# Mutational analysis of a minibinder against a CinA family protein

The target was a CinA family protein from *Corynebacterium hindlerae*, possibly a single domain of it.

Target sequence: MANFLTTLTERRQTLSTCESLTAGRLASLIAAQPGASELFVGGFVTYSSELKTQLAGVPAQLIDDHGAVSPECAEAMAVGTREKLGTDWALALTGVAGPALQEDNPVGVVWLGIAGPEGSKSIRVLPEGHTRWALRPGATEPEEVVDGDRVEICQHSANFAIETLENILAGN

Starting minibinder, 68 residues: MKELSQEEIQEIVEILNKIVKPIKKEINKEVKKILKEHGVPWEELQELKSKILKAIFKKLYRAVLKLL

The site centred on the target's strand T131–A134 and the following loop, including L135, E141 and P142. It extended past target E128 to the strand at K121 and the helix bearing T164 and N167. The binder faced this surface with two helices. All structures and effects on binding described here were predicted computationally, and none was measured. Below, residues belong to the binder unless assigned to the target.

## Step 1: F57I

F57, on the second helix, lay against target W133 and P142 and was changed to isoleucine. The mutant ranked lower than the starting design. It could not be placed reliably on the target, which suggested that the aromatic ring helped seat the binder.

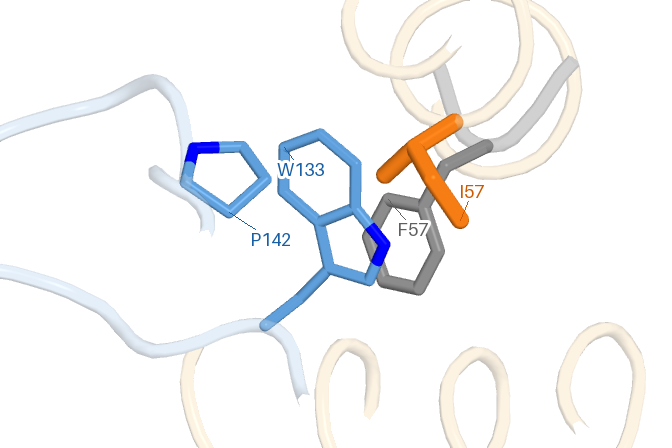
F57I beside target W133 and P142, with the old side chain gray, the new one orange and target residues blue. These views use one predicted model apiece and draw its polar contacts as dashes; the text counts only contacts that most of the models share.

## Step 2: I9V

On the first helix, I9, which touched target L135, was shortened to valine. Predicted binding was essentially unchanged, and isoleucine stayed. V9 had no stable contact and Y61 lost target T140, but new interactions, including a salt bridge from K54 to target E141, may have compensated.

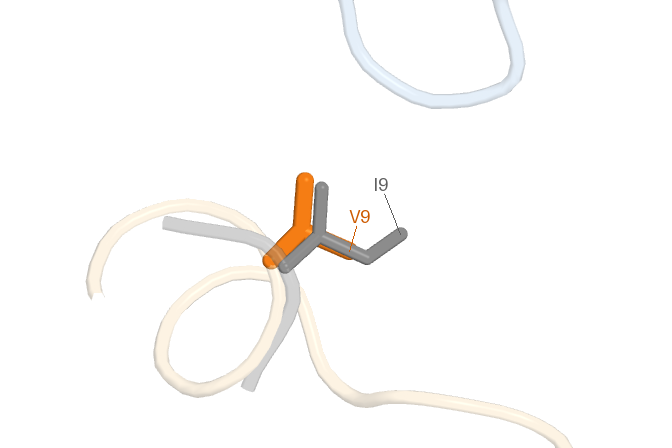
I9V, with the old binder overlaid on the new pose and no target residue close enough to draw.

## Step 3: N17Y and F57H

Tyrosine replaced N17, which contacted target R132 and hydrogen-bonded to the target's W133 backbone, while histidine replaced F57 beside target W133 and P142. This variant was expected to be a far weaker binder. No reliable pose emerged. Added bulk at 17 or a more polar ring at 57 could have been responsible.

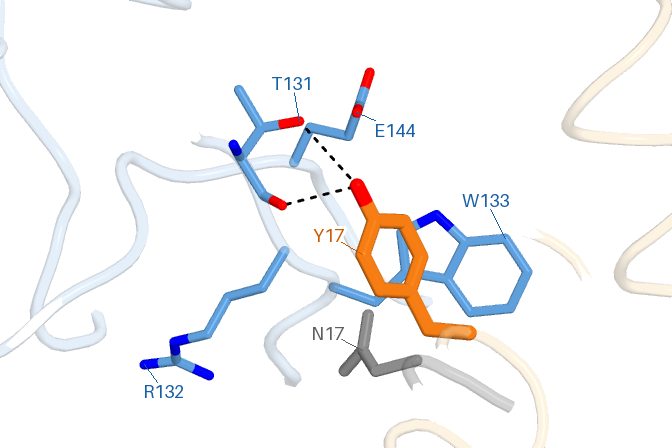
N17Y among target T131, R132, W133 and E144.

## Step 4: L48I

L48, a second-helix residue without consistent target contact, became isoleucine. The mutant came out ahead in the prediction and became the current lead. I48 made no lasting contact either, so the contacts left the gain unexplained.

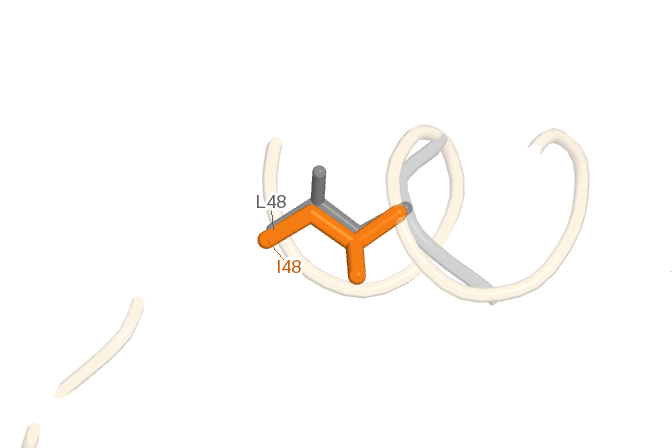
L48I, with no target residue near enough to show.

## Step 5: I9K and E43I

Lysine replaced I9 next to target L135, and isoleucine replaced E43, a second-helix residue salt-bridged to target K121. Together they were expected to enhance affinity, and both were kept. K9 still touched target L135, while I43 grazed target I123, I168 and N172, and Y61 lost target T140. A nonpolar residue may have suited the two target isoleucines, although neither mutation was tested alone.

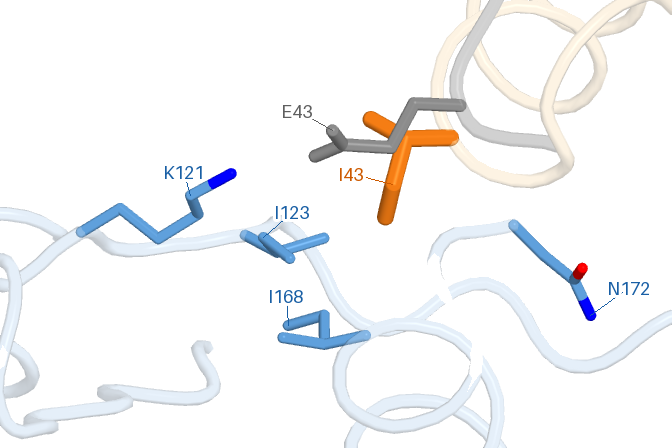
E43I with target K121, I123, I168 and N172.

## Step 6: N28D and R62K

N28, on the first helix against target E128, became aspartate, and R62, on the second and paired with target E141, became lysine. The variant ranked level with the current lead and was set aside. K62 kept the salt bridge and K24 gained one with target E144, but D28 put a negative charge near target E128, possibly cancelling any benefit.

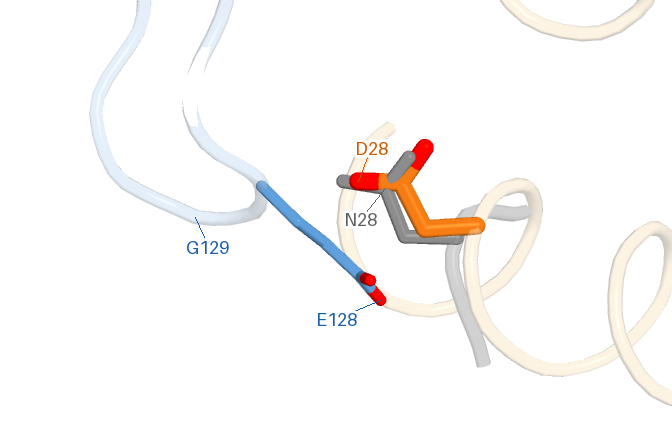
N28D beside target E128 and G129.

## Step 7: K9R and Y61H

Arginine replaced K9, which met target L135, and histidine replaced Y61, which rested on target P142. The prediction hardly moved, and neither was retained. R9 only brushed target L135 and T140, and Q6 lost a hydrogen bond to the target's R136 backbone. H61 still reached target P142, suggesting that a smaller ring could serve there.

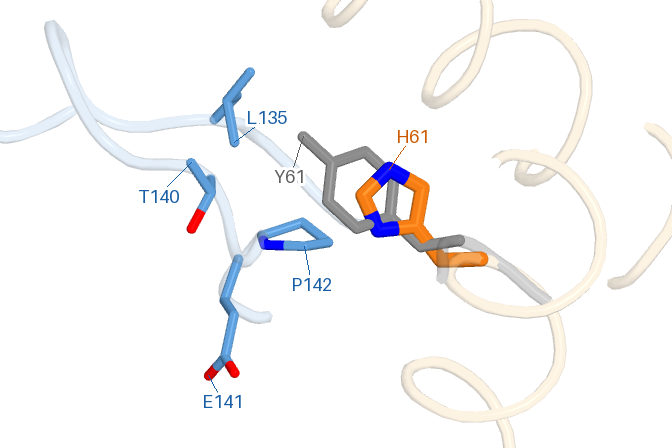
Y61H with target L135, T140, E141 and P142.

## Step 8: R62K

R62, the partner of target E141, was now changed to lysine alone. This mutation was expected to help and entered the current lead. K62 held no steady contact in this model, and E14 lost a salt bridge to target R132, so the contacts did not account for the improvement. The comparison did suggest that N28D had been a liability in step 6.

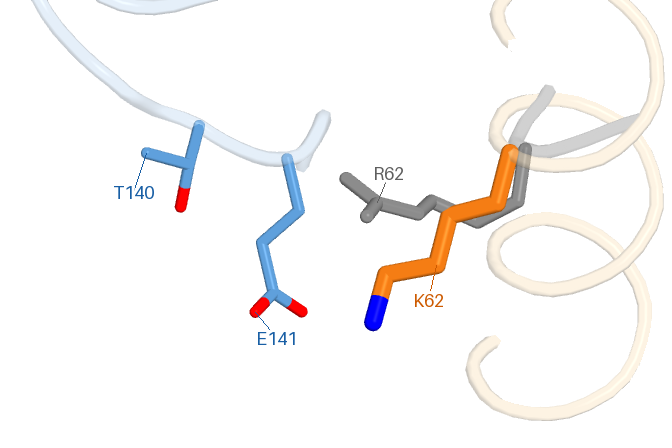
R62K near target T140 and E141.

## Step 9: W42Q

Glutamine replaced W42, which spread from the second helix across target F160, E163, T164, N167 and N172 and shared a backbone hydrogen bond with the last. The design fell far behind in the prediction. Q42 reached only target N167 and N172, without that bond. The broad indole ring probably covered a surface that a smaller, polar side chain could not.

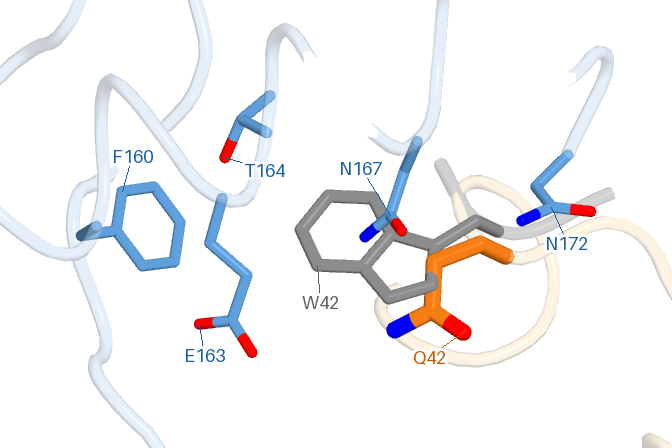
W42Q against target F160, E163, T164, N167 and N172.

## Step 10: E47R and K58V

On the second helix, E47, which had no regular partner, became arginine, and K58, salt-bridged to target E141, became valine. The result was expected to be a stronger binder and became the current lead. R47 hydrogen-bonded to the target's S122 backbone, and V58 stayed against target E141. I43 and Q46 gained contacts with target K121 and I123, respectively. Closer engagement of this strand plausibly outweighed the lost charge pair, though the two mutations' contributions were not separated.

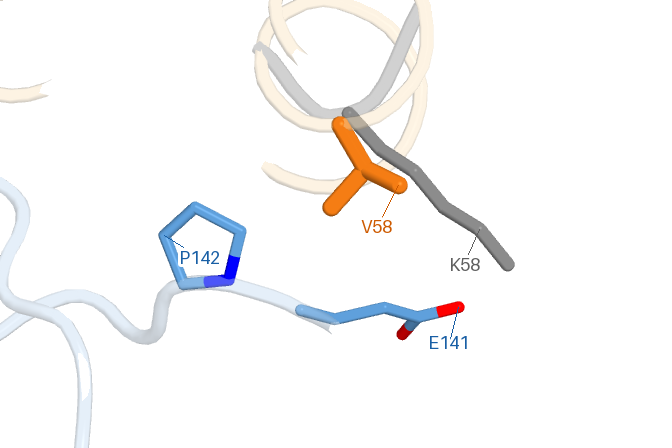
K58V beside target E141 and P142.

## Step 11: W42D and F57I

Aspartate replaced W42 on the target helix around T164, and isoleucine replaced F57 at target W133 and P142. The pair was expected to reduce affinity sharply. D42 made no stable contact, and N28 and K32 lost target E128. Because I57 kept its neighbours, losing the tryptophan seemed the larger cause, although F57I alone had also ranked lower.

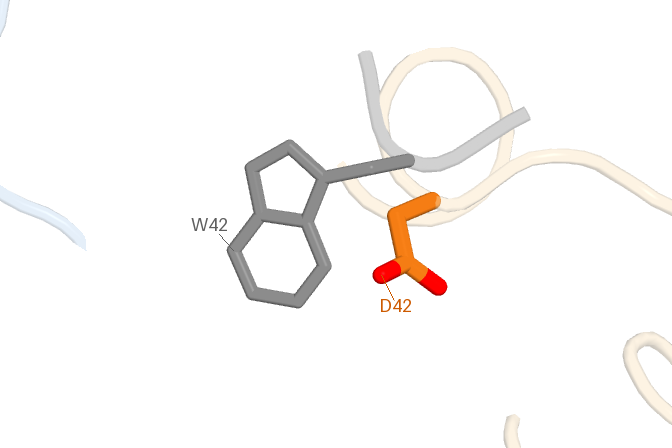
W42D, with the old binder superimposed on the new pose and no target residue within drawing range.

## Step 12: L53V

L53, in marginal contact with target W133 and E144, was changed to valine. The ranking was about the same, so leucine remained. V53 settled against target W133 and Q10 met target L135, while N28 lost target E128, perhaps an even exchange.

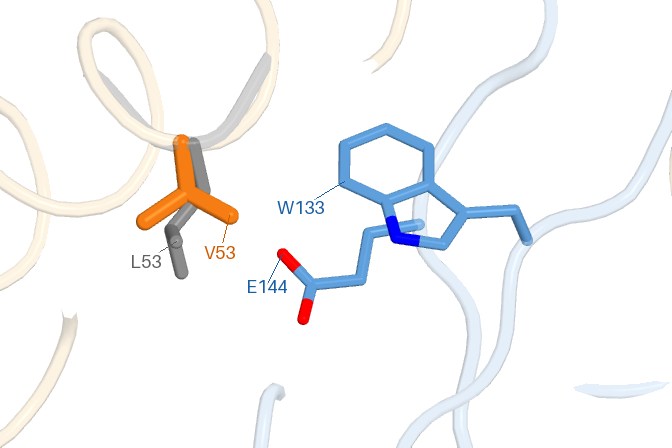
L53V with target W133 and E144.

## Step 13: Q6Y and N17D

Q6, which skimmed the target loop from L135 to G138, became tyrosine, and N17, lying against target R132 and W133, became aspartate. The variant ranked higher, and both mutations were carried forward. Y6 lay along target L135, R136 and P137 and hydrogen-bonded to the backbone of the first. D17 preserved the asparagine's contacts, while V13 gained target A134 and L53 gained target W133. Fuller coverage of the loop, a negative charge near target R132, or both may have contributed.

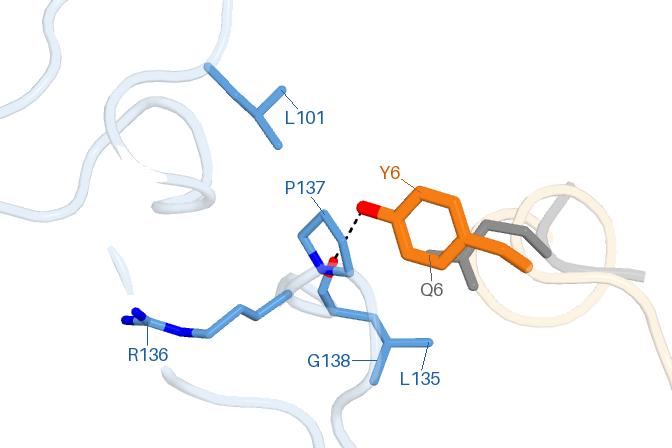
Q6Y with target L101 and L135 through G138.

## Step 14: V13Q and F57M

Glutamine replaced V13, which nestled among target W133, A134 and P142, and methionine replaced F57, which shared target W133 and P142. The combination was expected to hurt binding. Q13 lost target A134 and M57 lost target P142. This largely nonpolar patch may have preferred a compact valine and a rigid ring to two flexible chains.

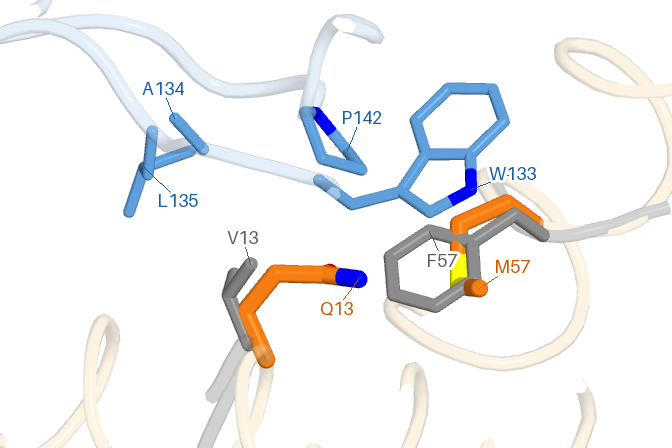
V13Q and F57M around target W133, A134, L135 and P142.

## Step 15: K29R and K62R

Two lysines became arginine: K29, with no persistent contact, and K62, which in the current lead formed a salt bridge with target E141. No appreciable change in affinity was predicted, and the lysines stayed. R29 remained unengaged and R62 kept the bridge, suggesting that the advantage of lysine in step 8 depended on context.

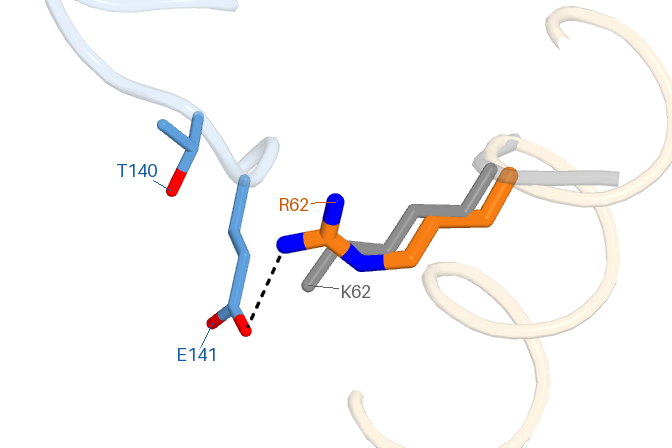
K62R near target T140 and E141.

## Step 16: K9S and V13M

K9, against target L135, was shortened to serine, and V13, at target W133, A134 and P142, was lengthened to methionine. This design came out behind in the prediction. S9 scarcely reached target L135, M13 lost target A134, Y6 lost part of its loop contact, and D17 lost its hydrogen bond. As in step 14, a longer residue at 13 may have disturbed the fit, but a second mutation again obscured the cause.

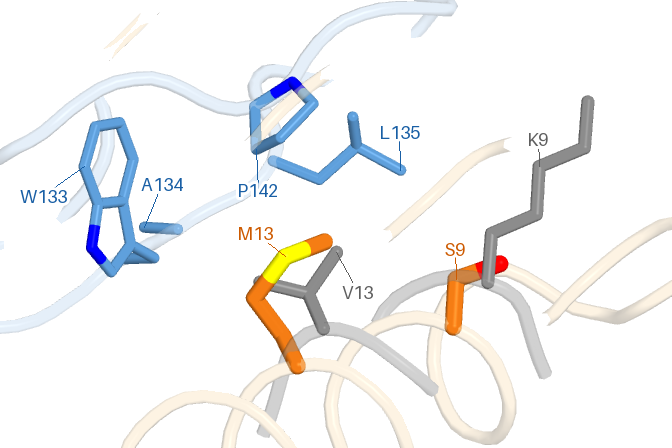
V13M and K9S with target W133, A134, L135 and P142.

## Step 17: W42D and K62L

W42, covering target E163, T164, N167 and N172, became aspartate, and K62, paired with target E141, became leucine. The variant ranked far lower. D42 had no dependable contact, L62 merely grazed target T140, and I43 and Q46 lost target I168 and I123, respectively. Given steps 9 and 11, removal of the indole was the likeliest cause.

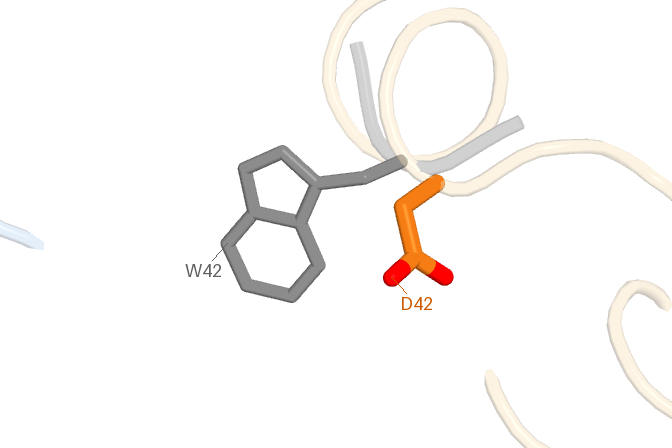
W42D, with the old binder laid over the new pose and no target residue near enough to draw.

## Step 18: K2R and Q10E

Arginine replaced K2, a loop residue with no steady partner, and glutamate replaced Q10, which lightly touched target L135. The pair was expected to make little difference and was not adopted. R2 stayed free and E10 remained marginal, consistent with peripheral roles, although K62 lost some contact with target E141.

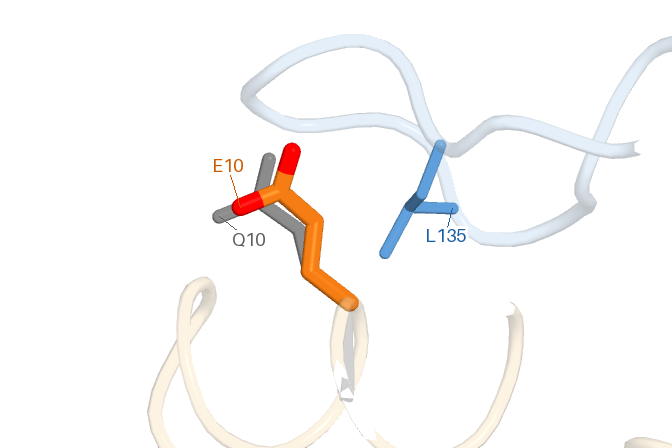
Q10E beside target L135.

## The resulting design and the target's preferences

The best design was the lead from step 13, which ranked far above the start and had a confidently predicted interface. It carried Q6Y, I9K, N17D, E43I, E47R, L48I, K58V and R62K.

Final sequence: MKELSYEEKQEIVEILDKIVKPIKKEINKEVKKILKEHGVPWIELQRIKSKILKAIFVKLYKAVLKLL

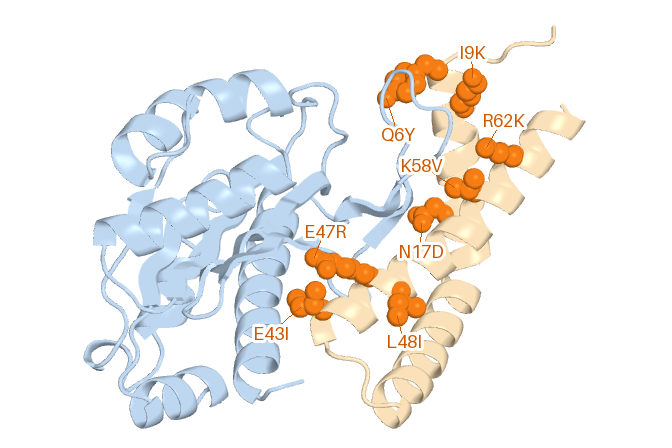
The final complex, with the target pale blue, the binder pale orange and side chains that differ from the start as orange spheres.

The predictions favored two aromatic anchors: W42 on the target helix around T164 and N167, and F57, accompanied by a small nonpolar V13, on target W133 and P142. Around these, they favored tyrosine at 6 along the target's L135–P137 loop, a short hydrogen-bonding residue at 17, isoleucine at 43 beside target I123 and I168, and arginine at 47 reaching the target's S122 backbone. These supporting preferences all rested on paired mutations.

In the final model, K24, K32, K49, K54 and K62 supplied positive charge to the target's E128, E141 and E144. Conservative changes at 2, 10, 29 and 53 appeared tolerated. The predictions disfavored smaller polar residues at 42 most strongly, and also loss of phenylalanine at 57. More tentatively, they argued against longer side chains at 13, a bulky ring at 17 and an acidic residue facing target E128.